The target is a secretion system C-terminal sorting domain-containing protein from a Poribacteria bacterium. Its binding site lies mostly on strands, where hydrophobic and polar side chains mingle, and extends onto loops. The binder is a nanobody, numbered sequentially along its chain.

Target: MSSETVYNYPNPFRSSQGTTFRYVANEEVEEITVQIFNLNGEPIGILRRNGDGDIKWPNPDLNFGLYVYQMEVQLGTGQTRTFQRLLQVE

Starting nanobody: QVQLVESGGGSVQAGGSLRLSCAASGYTSNIVLMGWFRQAPGKEREGVAALITESGQKYYADSVKGRFTVSLDNAKNTVYLQMNSLKPEDTALYYCAALVTLRIGRGLTSMKFYWGQGTQVTVSA

Modelled complex:
Amino acid sequence: MSSETVYNYPNPFRSSQGTTFRYVANEEVEEITVQIFNLNGEPIGILRRNGDGDIKWPNPDLNFGLYVYQMEVQLGTGQTRTFQRLLQVE
Amino acid sequence: QVQLVESGGGSVQAGGSLRLSCAASGYTSNIVLMGWFRQAPGKEREGVAALITESGQKYYADSVKGRFTVSLDNAKNTVYLQMNSLKPEDTALYYCAALVTLRIGRGLTSMKFYWGQGTQVTVSA
């Protein structure tokens, strides 16, 4: 079983703090994409990074509430992994 | 297309329990979140509890924490809401909801909400 792990920190977070998205695995990462949606399914942001590493989202200017993000990880093998998580703005 | 069918609503005395069920059918492999919302007369619809299907991550409204439990049977694409220690203020029409991804390109996704018809929960003092 591959060790997960997809999360953002802090979570919950105040919009003025921002948050950081992280993918943790022992695999070679080619690209990470994070799409953020409100609970009406409307897109509110997209963040990308080449290679592994954190994706920072400083001061996203979001209202209090719940959001969903999808992280898509393109691996060096050509394989793609996709995850969904809850994002809490306080 | 996703179709949602709720069941389990009804009337109960304060302090009682009910268990709501919501079965999803159709293109269920693209469901990323299932959850429960409620609407009382004259009030706006509010989120009650939700669960991310892949990770099992859960959310509860503060007003129901410790009393309600959301769970998912992945094999049946059915989400449940166990409602304990019910109070008159929990009286509402409870809706099942599913958030579905629709792939639109490499690294690009749209999401759409599907709703059930609602099931009434009435809690008497």

All structures and binding outcomes here are computed, not measured. Each mutant is made from, and compared with, the best design so far.

## Mutant 1

R106, in the binder's CDR3 loop, has no steady target contact. What does R106->L do?

Prediction: Affinity is expected to stay about the same, so arginine remains. Leucine only grazes target R48.

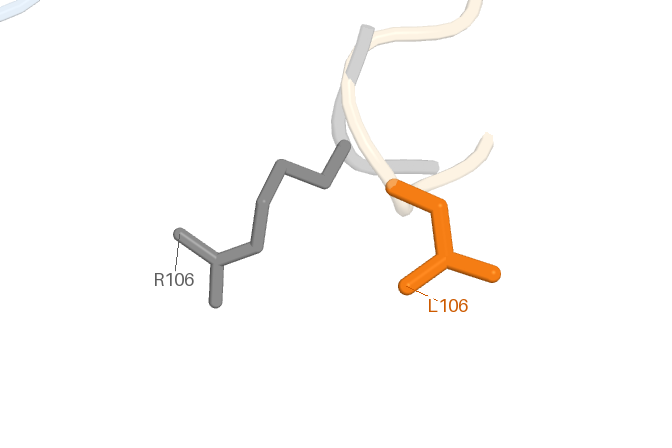
R106->L, with no target residue near enough to draw; close-ups show old side chains gray, new ones orange and target residues blue. In every panel, a dashed line is a polar contact in that particular model; a bond that most other predictions lack is treated as absent in the text.

## Mutant 2

CDR3's L108 brushes target Q35, I46 and R48. How does L108->Q fare?

Prediction: It is expected to reduce affinity and is dropped. Glutamine finds no steady partner, suggesting that even light hydrophobic contact helps here.

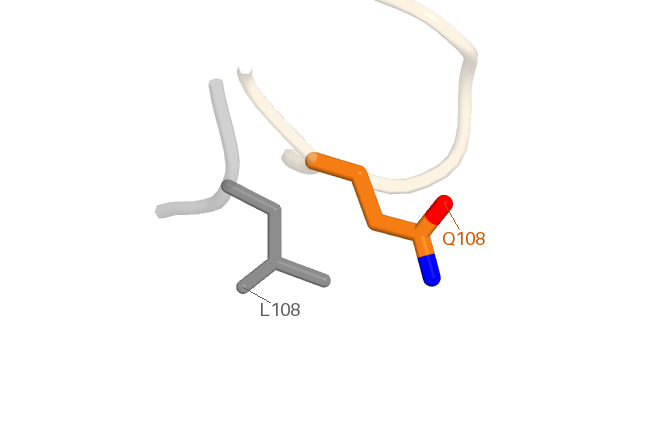
L108->Q, with the old binder overlaid on the new pose and no target residue near enough to draw.

## Mutant 3

L33, in CDR1, lightly touches target V68 and L86. What follows from L33->I?

Prediction: The swap is expected to reduce affinity, so leucine stays. Isoleucine packs against V68 but loses L86; branching nearer the backbone may fit less well.

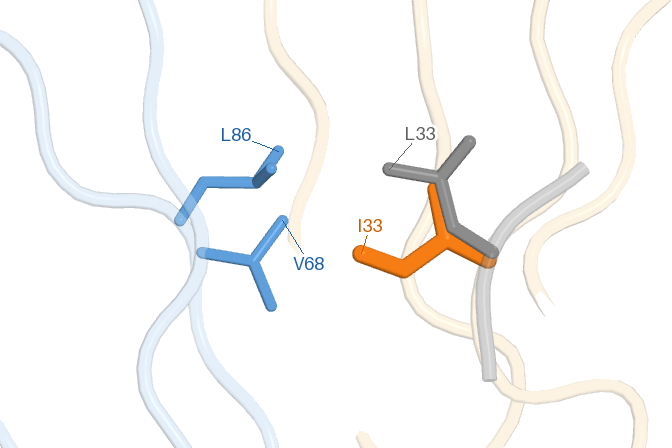
L33->I beside target V68 and L86.

## Mutant 4

CDR3's F113 rests against target loop residues L39 and N40. What about F113->P?

Prediction: Proline is expected to enhance affinity and is carried forward. It keeps the N40 contact, while binder L99 now packs against L39. Its compact ring may stiffen CDR3 and let the hydrophobic surfaces meet.

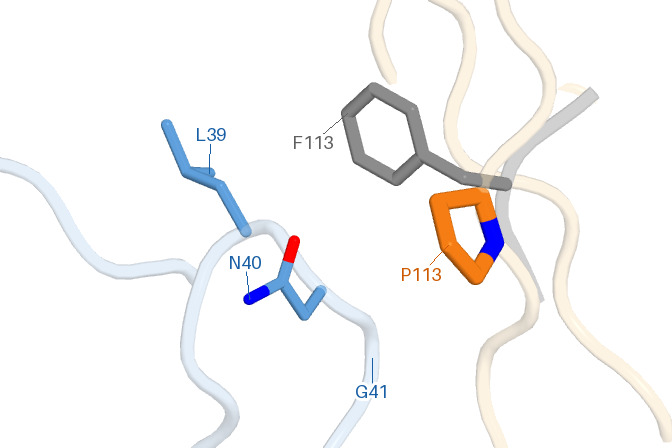
F113->P beside target L39, N40 and G41.

## Mutant 5

CDR3's T109 hydrogen-bonds to target Q35 through its backbone, and both bonds to and packs against target Q70. What does T109->S change?

Prediction: This mutation is expected to enhance affinity and is kept. Serine preserves the hydrogen bonds without the packing. Binder T101 now bonds to Q70, and R106 forms salt bridges with target E30 and E31, although M111 leaves target V68. Removing the methyl group may let CDR3 settle closer to these polar partners.

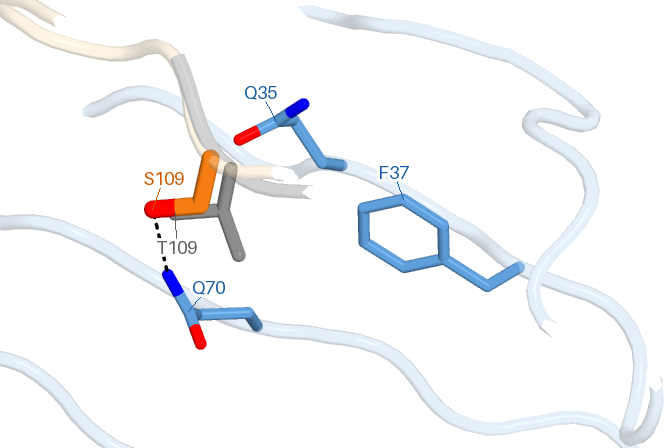
T109->S with target Q35, F37 and Q70.

## Mutant 6

CDR3's M111 lies against target F37 and G41. How does M111->R compare?

Prediction: Arginine is expected to reduce affinity sharply and is discarded. It keeps those contacts and hydrogen-bonds to target Q84, but the binder's T101 bond to target Q70 and R106 bridge to target E30 disappear. Placing a charge on this hydrophobic patch probably costs more than the new bond repays.

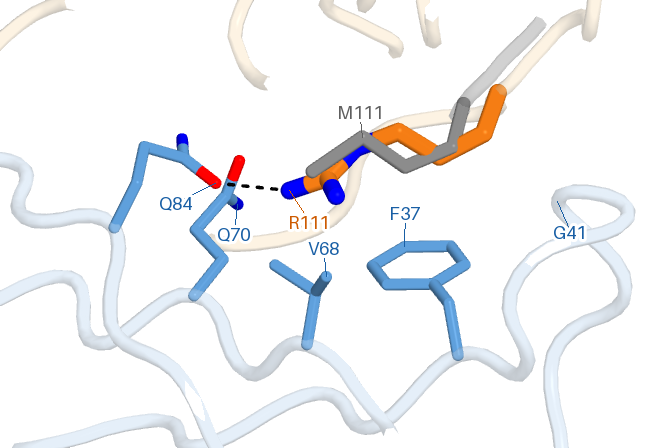
M111->R among target F37, G41, V68, Q70 and Q84.

## Mutant 7

Binder P113 sits against target N40. What happens with P113->Y?

Prediction: Tyrosine is expected to reduce affinity, so proline stays. The new ring contacts target L39 and N40, while binder L99 loses L39. As with phenylalanine, an aromatic ring seems to take the place of a more useful contact.

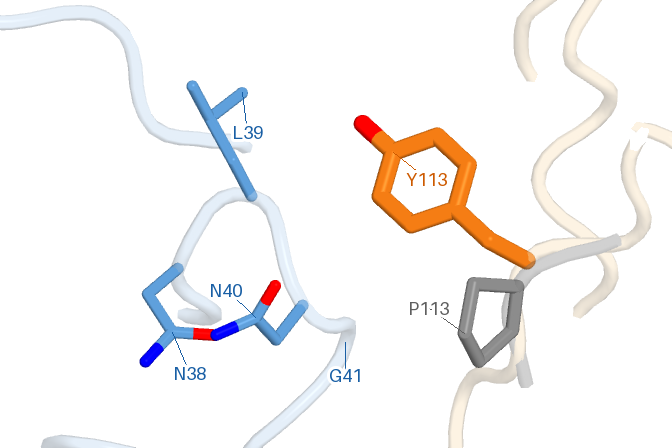
P113->Y beside target N38, L39, N40 and G41.

## Mutant 8

CDR3's L99 packs against target L39 and V68. What is the effect of L99->D?

Prediction: A large reduction in affinity is expected, and leucine is retained. Aspartate hardly reaches either residue, and binder T101 and G107 lose hydrogen bonds to the target. A carboxylate probably gives up water here with no charged partner to compensate.

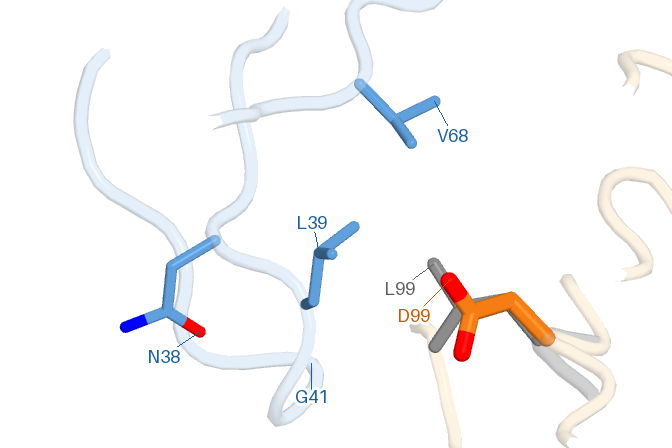
L99->D near target N38, L39, G41 and V68.

## Mutant 9

Binder L33 now skims target L39, V68 and L86. How does L33->D do?

Prediction: It is expected to reduce affinity greatly and is rejected. The complex cannot be placed with confidence, so the new contacts are unknown. Charge is plausibly unwelcome among these hydrophobic neighbors.

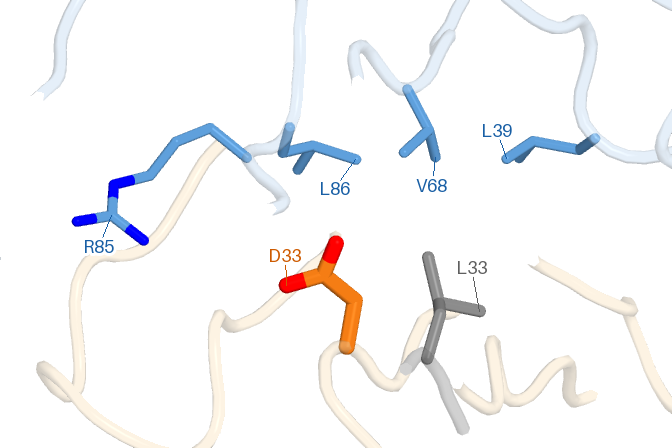
L33->D with target L39, V68, R85 and L86.

## Mutant 10

CDR1's V32 leans on target Q84. What comes of V32->G?

Prediction: Glycine is expected to reduce affinity and is not kept. It scarcely touches Q84, and binder T101 switches its hydrogen bond from target Q70 to Q84. Valine's bulk may help keep the neighboring loops in position.

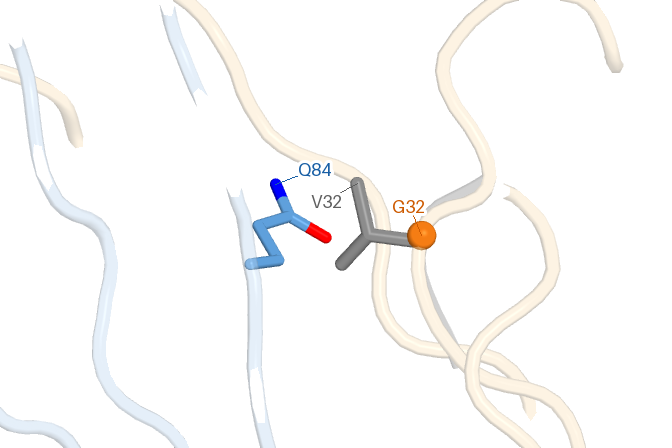
V32->G beside target Q84.

## Mutant 11

In CDR3, R106 forms salt bridges with target E30 and E31 and packs against Q74, while the G107 backbone bonds to target R48 and E72. What do R106->P and G107->K do together?

Prediction: Little change in affinity is expected, and neither is adopted. Proline has no steady contact, but lysine bridges to E31, bonds to Q74 and packs against E72, perhaps offsetting the losses.

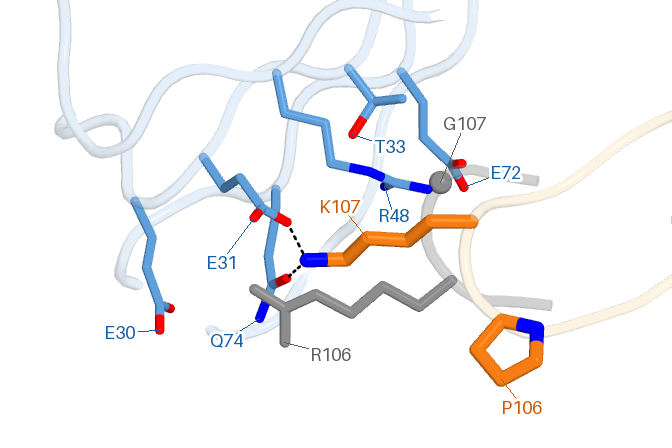
R106->P and G107->K near target E30, E31, R48, E72 and Q74.

## Mutant 12

CDR2's S55 grazes target Q84 and R85, and binder P113 contacts target N40. What about S55->L with P113->V?

Prediction: The pair is expected to reduce affinity substantially and is dropped. Leucine packs against R85 and valine keeps N40, but binder T101 and G107 lose hydrogen bonds to target Q70 and R48. CDR3 may have shifted, though neither mutation can be singled out.

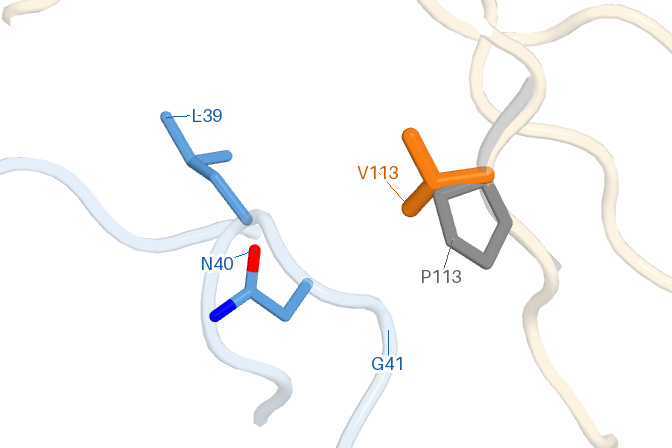
P113->V beside target L39, N40 and G41.

## Mutant 13

Binder R106 still contacts target E30, E31 and Q74. What does R106->P do alone?

Prediction: Affinity is expected to be essentially unchanged, and arginine stays. Proline loses the salt bridges and only brushes target R48 and E72. Those bridges apparently add little, so lysine was probably not needed as compensation in mutant 11.

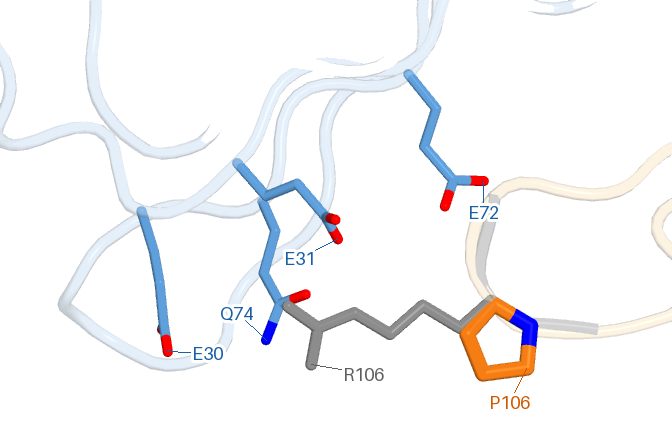
R106->P with target E30, E31, E72 and Q74.

## Mutant 14

In CDR2, S55 lightly touches target Q84 and R85, and Y59 packs against target L66. How do S55->E and Y59->V fare?

Prediction: Together they are expected to leave affinity much as it is, and neither is kept. Glutamate lies against R85 without a salt bridge, and valine contacts target L66 and L86. Both positions may be tolerant, or the effects may cancel.

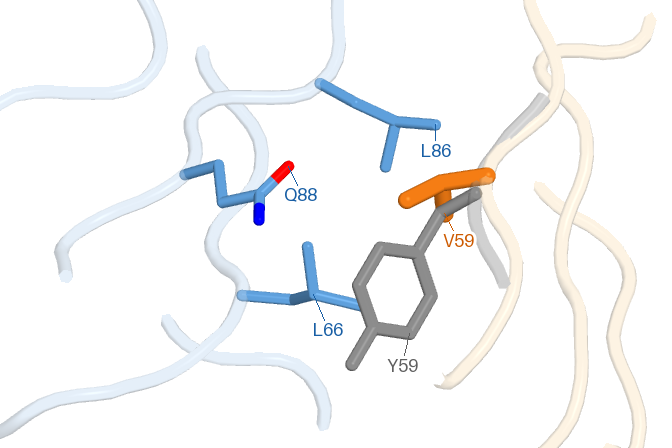
Y59->V beside target L66, L86 and Q88.

## Mutant 15

Binder R106 reaches target E30, E31 and Q74. What is the effect of R106->K?

Prediction: No appreciable shift in affinity is expected, so arginine remains. Lysine keeps only the E31 bridge. Since leucine and proline are also tolerated, this side chain seems to contribute little.

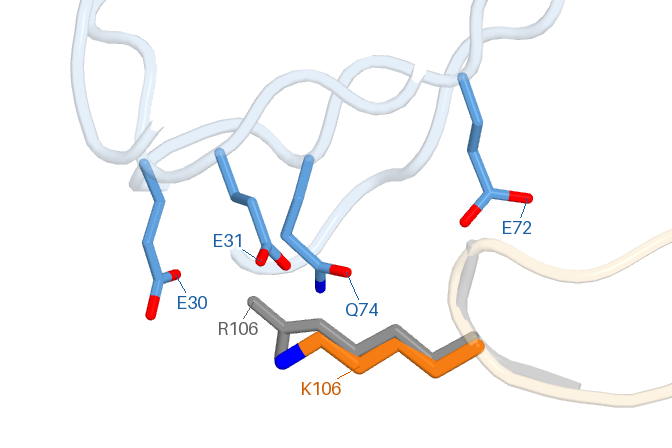
R106->K with target E30, E31, E72 and Q74.

## Mutant 16

Binder V32 rests on target Q84. What happens with V32->L?

Prediction: Leucine is expected to reduce affinity and is set aside. It keeps Q84 and adds target V68, so the contacts alone do not explain the loss. With glycine also disfavored, the position may need valine's size and shape.

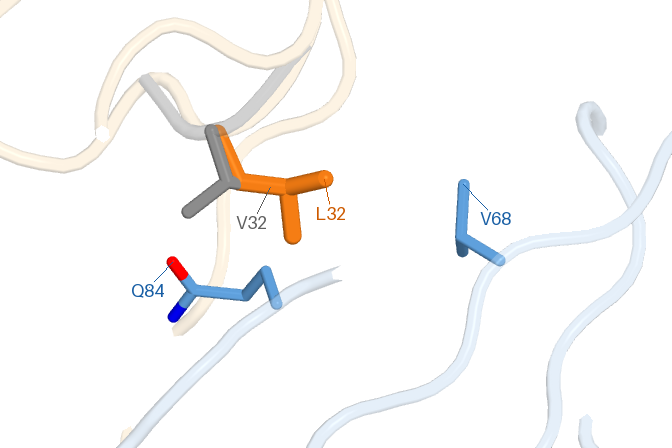
V32->L with target V68 and Q84.

## Mutant 17

CDR2's E54, initially bridged to target R85, now has no steady target contact, and neither has CDR3's V100. What do E54->S and V100->T bring?

Prediction: The pair is expected to enhance affinity, and both are carried forward. Serine grazes target Q84, threonine makes no steady contact, and binder M111 moves from target G41 to V68. These small changes do not clearly explain the gain, and neither mutation is tested alone.

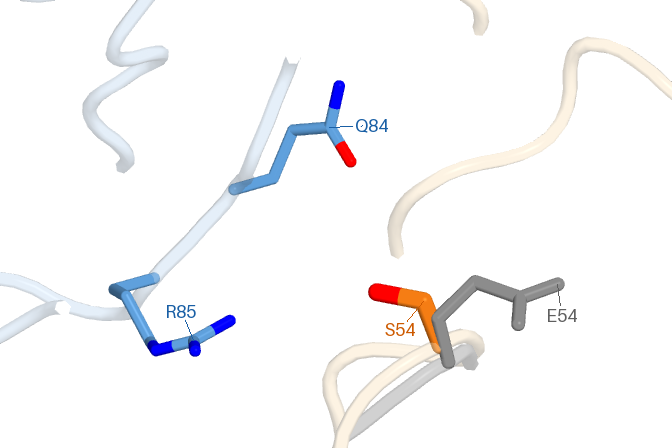
E54->S near target Q84 and R85.

## Mutant 18

In CDR3, R103 forms a salt bridge with target E72, and S109 hydrogen-bonds to target Q35 and Q70. What follows from R103->Y with S109->D?

Prediction: This combination is expected to reduce affinity severely and is discarded. Tyrosine merely brushes Q70, and aspartate skims target F37 and P43. The original bonds vanish, along with those of binder T101 and R106. The polar network seems to unravel, but either mutation could be responsible.

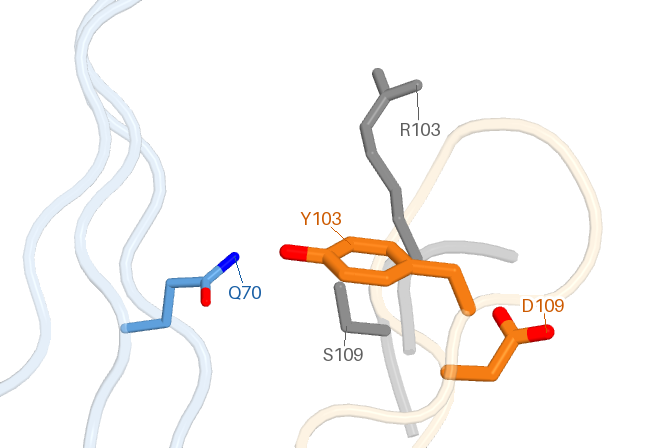
R103->Y and S109->D near target Q70, with the old binder overlaid on the new pose.

## What the target wants

The best design overall is mutant 17, carrying E54->S, V100->T, T109->S and F113->P. It has a confidently modelled interface and is expected to bind far more strongly than the starting nanobody.

Final nanobody: QVQLVESGGGSVQAGGSLRLSCAASGYTSNIVLMGWFRQAPGKEREGVAALITSSGQKYYADSVKGRFTVSLDNAKNTVYLQMNSLKPEDTALYYCAALTTLRIGRGLSSMKPYWGQGTQVTVSA

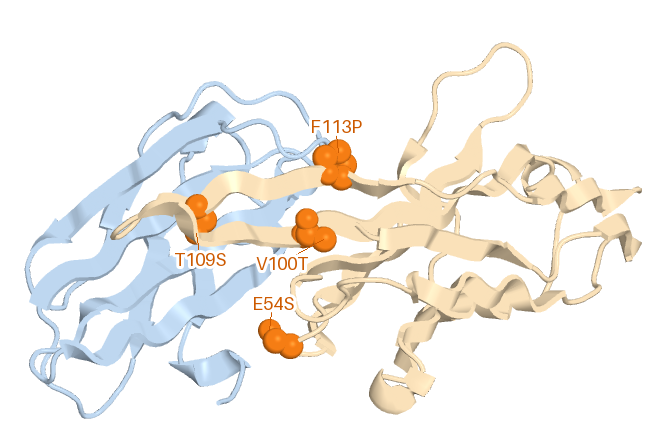
The final complex, with the target pale blue, the binder pale orange and side chains that differ from the start as orange spheres.

The predictions favor hydrophobic side chains over target F37, L39, V68 and L86: leucine at binder positions 33 and 99, and methionine at 111. Charged replacements at these positions are all expected to reduce affinity sharply. Leucine is also preferred to glutamine at 108.

Fit appears to matter more than added contact. The predictions favor valine at 32 against target Q84, proline over aromatic rings at 113 beside target N40, and serine over threonine at 109, bonding to target Q35 and Q70. Binder T101 and R103 extend that polar network to target Q70 and E72, while I52, Q57 and Y59 cover target Q84 to L86 and L66, although none of these is tested alone. Binder S54 and T100 are favored as a pair, and position 106 accepts varied side chains.

Above all, the predictions argue against putting charge on the hydrophobic patch, crowding the snug positions or disturbing the hydrogen bonds around target Q70.